The target is the transcriptional regulator SlyA from Paenibacillus.

Target sequence: MTKQAPPRSILDGSAGFLMGATYRKISQLFLQRLKPYDITPEQWLVLYCVHEHNGMIQKDIAAKSSKDKPTTTRILDMLESKGFVTKQPGLSDRRSFVVHATDKGKALIAATEAIERKAVEDATAGINAEEYELLIGLLHRIGDNIDRLNDKE

Starting binder sequence: SRQDADFALIVSYLEGVMAKIAALEAELAAVQAELASGKSPKSPKELKYEIGVLQELIDNGKADANDLLVLMKRVAKGNPAMEAEYREYKAQQ

The predicted pose of the binder on its target:
């Protein structure tokens, strides 16, 4: 005879809270492992985005990385000061900056991609392939729902 | 009541997060002053790295606090005393 599990607390049963909290735990693990490379996880994410989408304008980087514009500006300024990116005025809109990864920035991503990959693998240890694909699908469905709501404004 | 238990749990976590943010903000200010002084045994590069780390930890704490405030608002709905407490905590955000 199986007893019914007790109800979850508000914190343990909120998908929104759990998604945010879990992301930040994974980010903290990545932060610890990035310490030798003098880059933080959010800086790394923005640099990775620039590396994958070279020549992107600054506002598109904010959108692609899911960050607000002031946060993106602060991160890009830090990356530029470290020599990982350069900013140039856009040809069609000189008030927009086009961002490029430098050779130093590209080398940093090459040196650290495996660390990011391993951090995610460690965080998902014990989750089999079927469960992992379900998780990914559910996260995409949630994101798509939000995108549709934002389009209806 | 369940509403009372849930609200108390959220308040407990939120106060812990707010205390952590305050400590991190104090540390950030100290490292920024150290950088500005030019007299640190740490290099400017090391201090700028520490500033970046502290800023991200603060941003993460603020995101945690905001998530808890969202839950607090939902749990407080219909209870005027809890709604008043929610407004006080939100004003501190």
């Amino acid at each position: 005879m199986t007893k019914q599990a007790p109800p979850r607390s508000i914190l343990d049963g909120s998908a929104g809270f759990l998604m945010g909290a879990t992301y930040r735990k994974i980010s903290q693990l990545f932060l610890q492992r990035l310490k030798p490379y003098d880059i933080t996880p959010e800086q790394w994410l923005v640099l990775y985005c620039v590396h994958e989408h070279n020549g992107m304008i600054q506002k598109d980087i904010a959108a692609k990385s899911s960050k607000d514009k002031p946060t993106t500006t602060r991160i890009l300024d830090m990356l530029e000061s470290k020599g990982f990116v350069t900013k140039q005025p856009g040809l069609s809109d000189r008030r927009s900056f086009v961002v490029h990864a430098t050779d130093k920035g590209k080398a940093l991503i090459a040196a650290t991609e495996a660390i990011e990959r391993k951090a995610v693998e460690d965080a998902t240890a014990g989750i089999n392939a079927e469960e992992y694909e379900l998780l990914i699908g559910l996260l995409h469905r949630i994101g798509d729902n939000i995108d549709r709501l934002n389009d209806k404004e | 009541s369940r509403q009372d238990a849930d609200f108390a749990l959220i308040v407990s976590y939120l106060e812990g997060v707010m205390a952590k943010i305050a400590a991190l903000e104090a540390e950030l200010a100290a490292v920024q002053a150290e950088l500005a002084s030019g007299k640190s045994p740490k290099s400017p590069k090391e201090l700028k790295y520490e500033i970046g780390v502290l800023q991200e930890l603060i941003d993460n704490g603020k995101a945690d606090a905001n998530d808890l405030l969202v839950l607090m608002k939902r749990v407080a709905k219909g209870n005027p005393a809890m709604e008043a407490e929610y407004r006080e905590y939100k004003a501190q955000q």

Everything said here about binding comes from computed structures and outcomes, with nothing measured.

The first variant is L9E+L68F. Binder L9, in the first helix, rests against target L11, and L68, in the second, against target F17. The pair is predicted to bind more weakly than the starting design, which remains the baseline. E9 hydrogen-bonds to target S9 and F68 reaches both L11 and F17, but binder D59 loses its salt bridge to target R74. That loss may outweigh the gains.

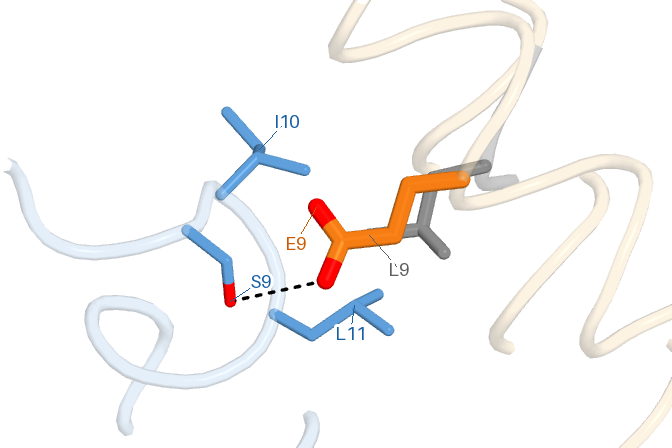
L9E beside target S9, I10 and L11, with the old side chain gray, the new one orange and target residues blue. Only one of the repeated predictions is pictured each time, with dashes for its possible hydrogen bonds; the text follows the consensus of the predictions, so the two can differ.

In K45A+A63I, both mutations lie in the second helix, where K45 grazes target D38 and A63 sits against target R24. Predicted affinity falls. The complex cannot be modelled with confidence, so there are no new contacts to read. A branched isoleucine might crowd R24, but that is only a guess.

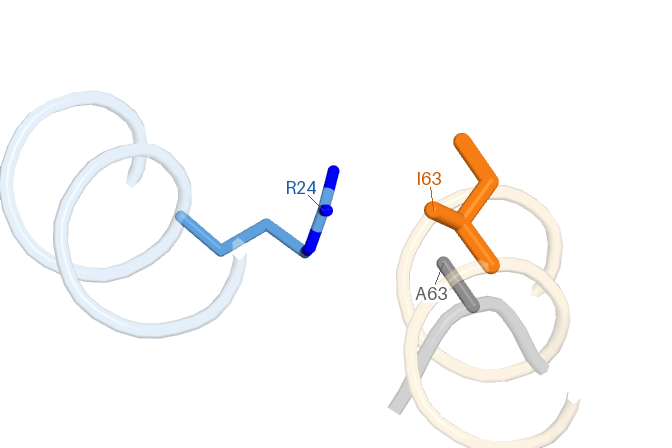
A63I and target R24.

K45N+D64W replaces the same lysine, along with an aspartate that lies against target R24 and forms a salt bridge with it. This variant is predicted to bind more weakly, and its placement on the target is also uncertain. Trading a charge partner for a bulky indole could be costly, although both uncertain models share the loss of K45.

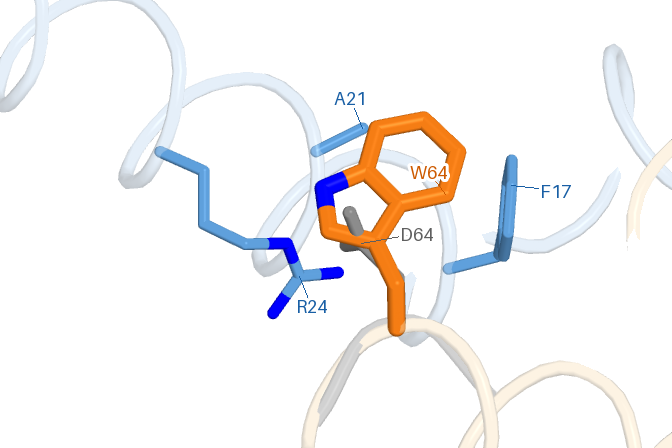
D64W near target F17, A21 and R24.

Y13L+V75I alters two contacts with a hydrophobic patch: binder Y13 on target L11, and binder V75 on target I10. The modelled interface deteriorates. Both new side chains keep those partners, while binder K45 settles against target D38 and binder Y49 slips off target I39. These small shifts do not clearly explain the result.

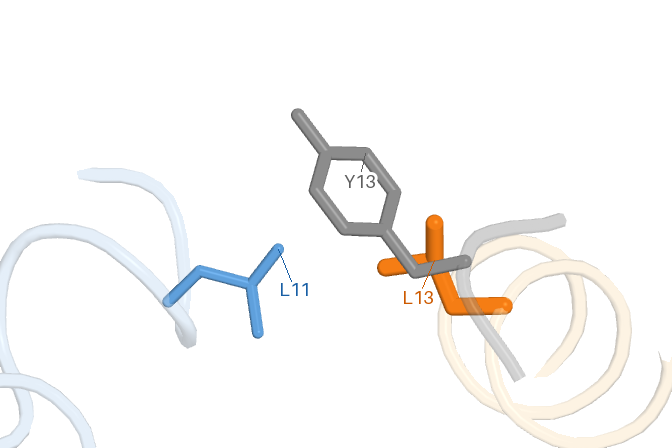
Y13L next to target L11.

Y13R+Q55Y changes the tyrosine on target L11 and a second-helix glutamine that just brushes target R74. Predicted affinity rises, and this becomes the baseline. R13 still lies against L11, presumably through its aliphatic stem, Y55 now rests on R74, and binder K45 draws closer to target D38. An aromatic ring suits an arginine neighbor, but either mutation could be responsible.

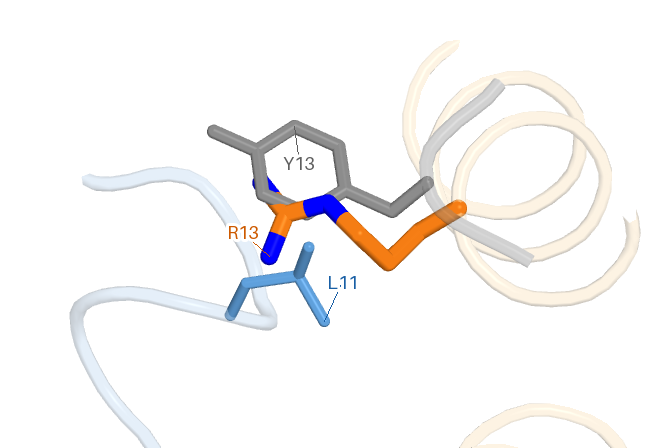
Y13R alongside target L11.

N60H+D64E concerns two binder residues that touch target R24, with D64 also making a salt bridge to it. The modelled interface improves, and both mutations are carried forward. H60 keeps the contact with R24, whereas E64 only skims R24 and target F17, and binder A63 loses touch with R24. The imidazole may fit better than the amide, but the contacts offer no obvious reason for the gain. The salt bridge at 64 appears dispensable.

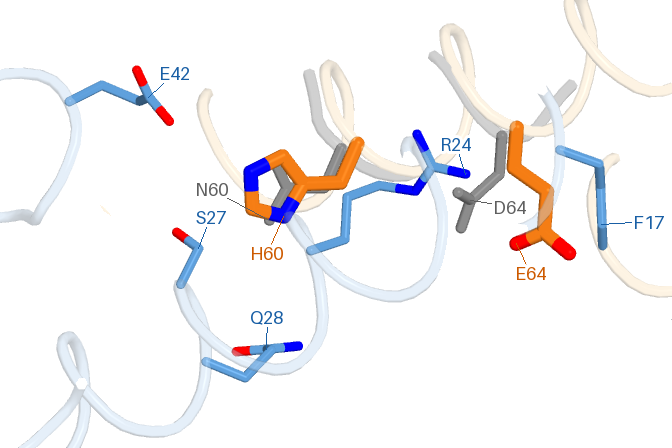
N60H and D64E among target F17, R24, S27, Q28 and E42.

Next comes E56D+R74E. Binder E56 hydrogen-bonds to target T40 and the backbone of E42 and Q43, close to the like charge of E42. The binder's own R74 has only a glancing contact with target S14. This variant is predicted to bind more tightly and takes over as the baseline. D56 keeps the bonds to T40 and the E42 backbone but gives up Q43, and E74 has no lasting target contact. Binder H60 gains a hydrogen bond to E42, so the shorter acid may let this region settle more favorably, though the charge reversal could also contribute.

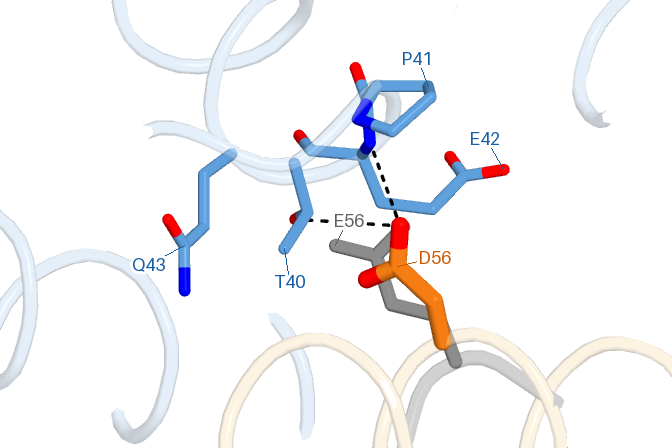
E56D facing target T40, P41, E42 and Q43.

D6W+H60E replaces a first-helix aspartate lying against target I10, and the histidine that touches target R24 and bonds to E42. Predicted affinity falls sharply. W6 stays on I10. E60 keeps R24 and finds hydrogen bonds to target S27 and Q28, but it puts a negative charge beside E42, which already has binder D56 nearby. Repulsion in place of a hydrogen bond is a likely cause, though the tryptophan may share the blame.

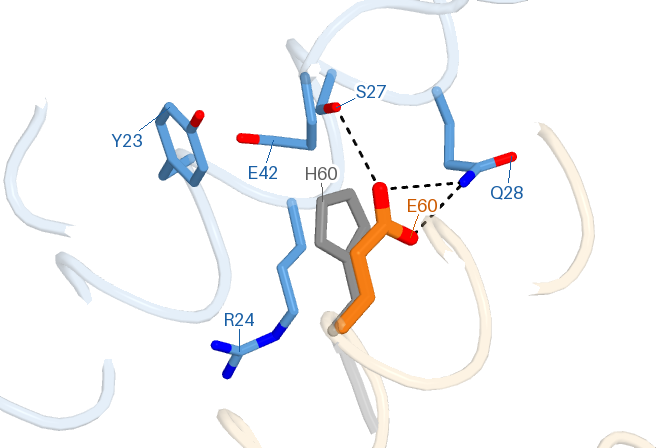
H60E amid target Y23, R24, S27, Q28 and E42.

In R2E+D56E, the binder's N-terminal arginine, which touches target P7 and bonds to the R8 backbone, changes together with the aspartate at target T40 and E42. The result is predicted to bind more weakly. E56 recovers the backbone bond to Q43, but E2 makes no steady contact with the target. Losing the arginine's hold could explain this, as could the return to the longer acid.

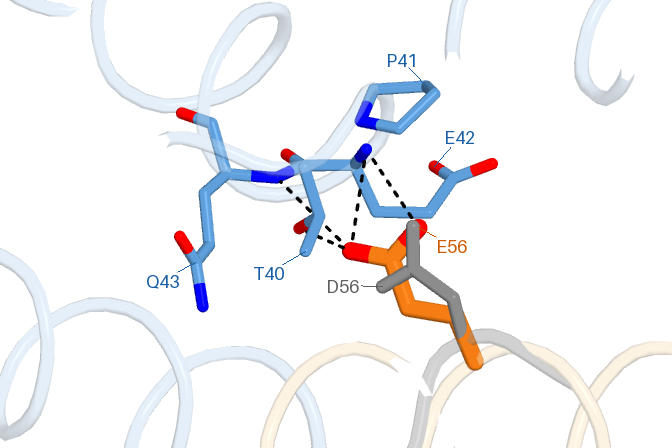
D56E with target T40, P41, E42 and Q43.

Y49Q+L57Q puts glutamines in the second helix, where Y49 now rests on target D38 and L57 is just within reach of target Q28. Predicted affinity is essentially unchanged, and the baseline stays. Q49 touches D38 and I39 and hydrogen-bonds to the I39 backbone and target K82. Q57 sits clear of the target, and binder D56 fits less closely against T40. Gains and losses may cancel.

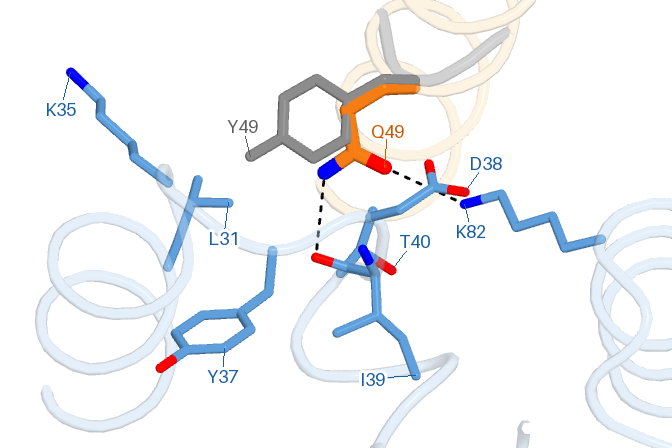
Y49Q near target K35, D38, I39, T40 and K82.

R13N+D59K changes the binder arginine on target L11 and the aspartate paired with target R74. The modelled interface deteriorates. N13 still touches L11, while K59 forms a salt bridge with target D68 and leans on T71. The new ion pair may be a poor substitute for the old one, since it brings positive charge near R74, but the shorter residue at 13 could matter too.

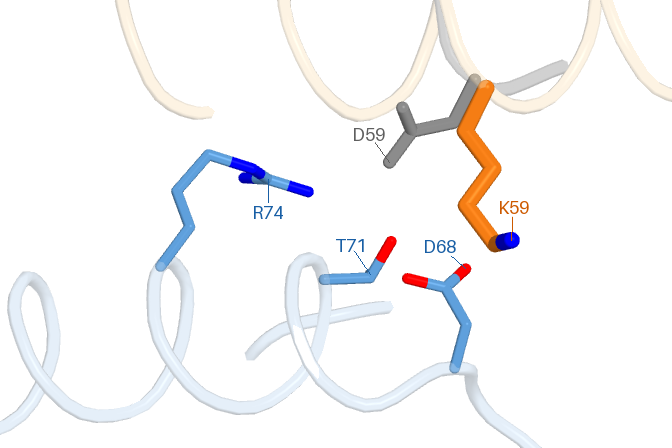
D59K with target D68, T71 and R74.

K48R+V75L makes conservative swaps at binder K48, which grazes target M78, and V75, on target I10. It is predicted to bind about as tightly as the baseline and is not kept. R48 remains marginal and L75 still meets I10, consistent with similar side chains doing similar jobs.

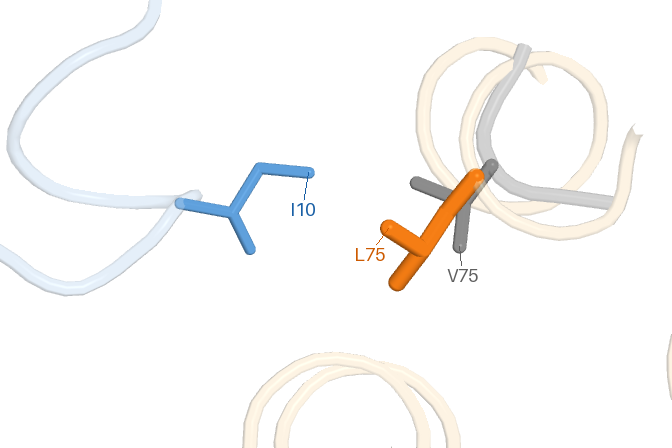
V75L against target I10.

R13K+G38E pairs a change at target L11 with one at a binder loop glycine that has no regular target contact. The modelled interface is neither better nor worse, so neither mutation is retained. K13 only brushes L11, and E38 stays off the target. Close packing at 13 seems unnecessary, at least with a long basic residue there.

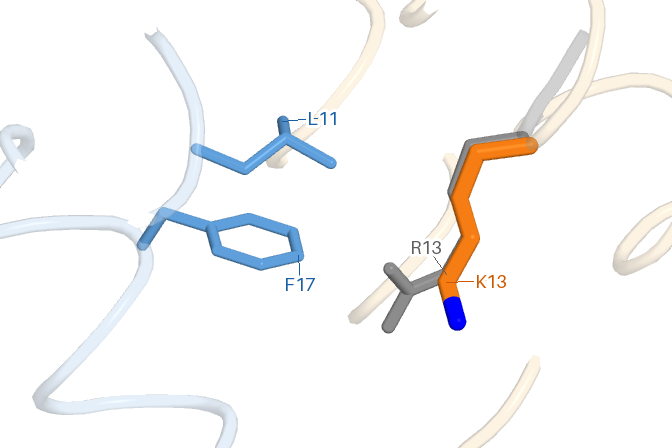
R13K near target L11 and F17.

L9E+Y55Q revisits the binder leucine on target L11 and the tyrosine on target R74. Predicted affinity holds level, leaving the baseline in place. E9 keeps L11 and hydrogen-bonds to target S9, Q55 both touches and hydrogen-bonds to R74, and binder D67 comes away from target F17. The ring at 55 thus looks replaceable. The apparent tolerance of E9 also casts suspicion on L68F in the first variant, although the background differs.

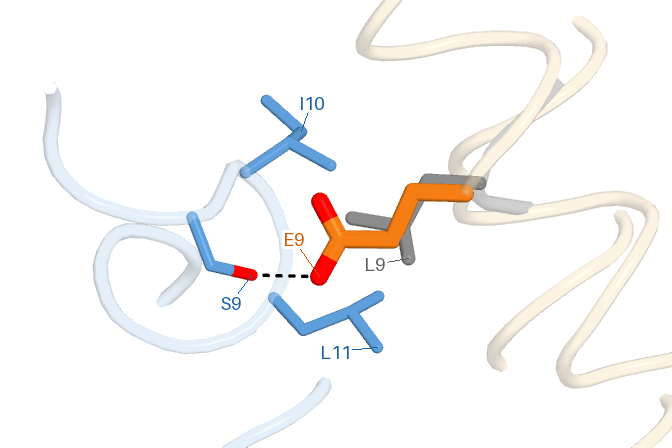
L9E with target S9, I10 and L11.

With D6Y+Y55A, the binder residues touching target I10 and R74 are replaced. The variant is predicted to bind more weakly. Y6 keeps the I10 contact, but A55 hardly reaches R74. Alanine may be too short to engage the arginine, or a large ring may be unwelcome at 6.

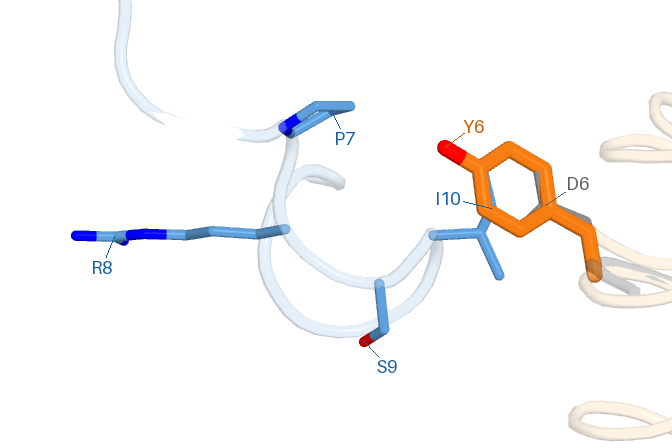
D6Y beside target P7, R8, S9 and I10.

Y49K+Y55K swaps lysines for the binder tyrosines on target D38 and R74. The modelled interface deteriorates badly. K49 gives up D38 and hydrogen-bonds to the backbone of target K35 and Y37, while K55 makes only faint contact with R74. Lost packing probably combines with the cost of placing positive charges near K35 and R74.

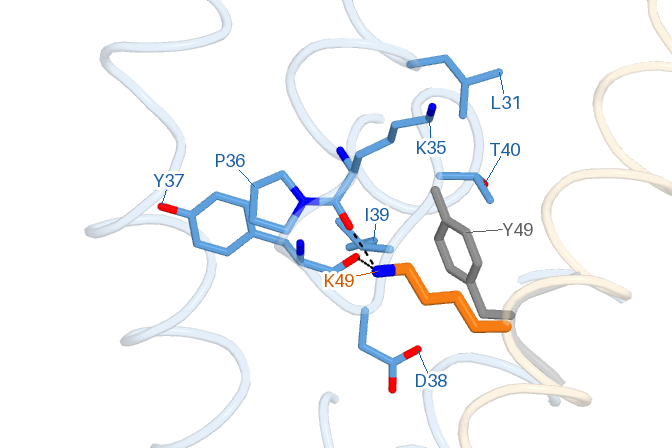
Y49K near target K35, Y37, D38 and I39.

V53Y+Y55F changes a second-helix valine resting on target L31 and removes the hydroxyl from the tyrosine on target R74. Predicted affinity falls. Both new rings keep the same partners, so the contacts leave the cause open. Tyrosine may be too large at 53, or a polar group may be useful at 55.

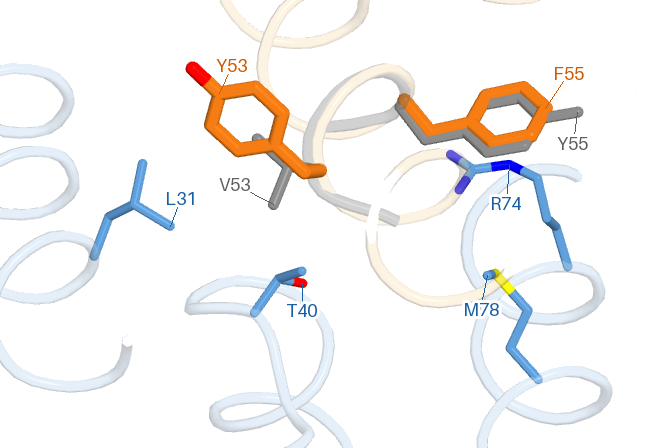
V53Y and Y55F with target L31, T40, R74 and M78.

V53E+L68W alters the binder's nonpolar contacts with target L31 and F17. It is predicted to bind far more weakly. E53 keeps L31 and forms a salt bridge with target K35, and W68 spans L11 and F17. Binder Y49 and H60 also gain contacts, but first-helix D6, L9 and I10 all come away from target I10 and L11. The indole may wedge that helix off the target, and a charge against L31 could add to the cost.

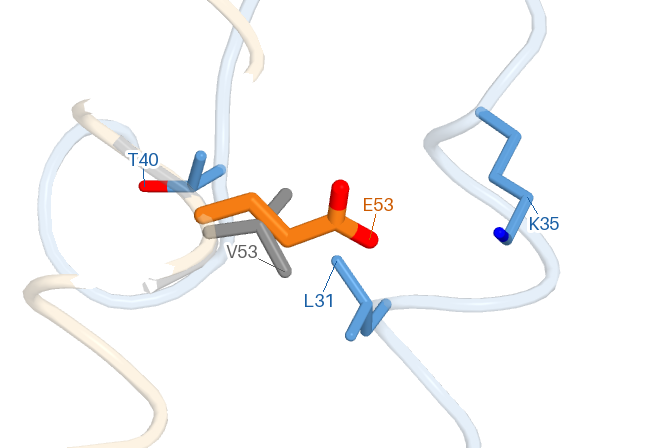
V53E next to target L31, K35 and T40.

The best design overall carries Y13R+Q55Y+E56D+N60H+D64E+R74E. It is predicted to bind much more tightly than the starting design, with a confidently modelled interface.

Final binder sequence: SRQDADFALIVSRLEGVMAKIAALEAELAAVQAELASGKSPKSPKELKYEIGVLYDLIDHGKAEANDLLVLMKEVAKGNPAMEAEYREYKAQQ

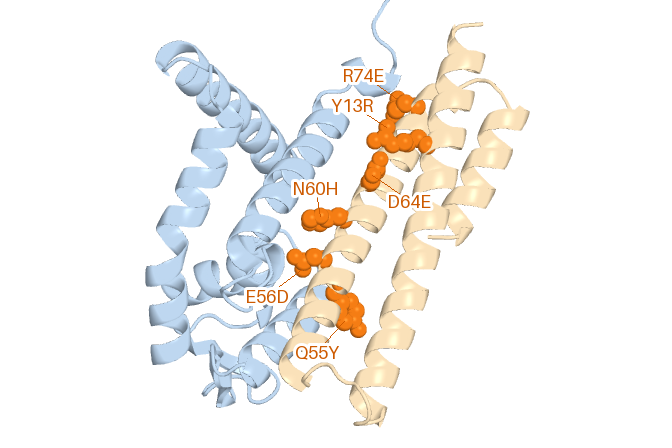
The final complex, with the target pale blue, the binder pale orange and side chains that differ from the start as orange spheres.

Since mutations always came in pairs, preferences at single positions are inferences. The predictions favor covering target I10, L11 and F17 with moderate-sized aliphatic side chains at binder 10, 68, 71 and 75, and keeping a compact valine at 53 against target L31. At the edge of the hydrophobic patch, binder 9 accepts leucine or glutamate, 13 suits arginine or lysine, and R2 holds the target's N-terminal loop.

On the polar side, they favor aspartate at binder 56 for target T40 and the E42 backbone, histidine at 60 between target R24 and E42, and aspartates at 59 and 67 to pair with target R74 and R24, respectively. Tyrosine or glutamine serves at 55 against target R74 and at 49 against target D38, and K45 is best retained. The predictions argue against large rings at binder 6, 53, 64 and 68, extra bulk at 63, an acid at 53 or 60, and lysine at 49, 55 or 59. New hydrogen bonds and salt bridges offer little predicted benefit when they come with like charges nearby or lost packing elsewhere.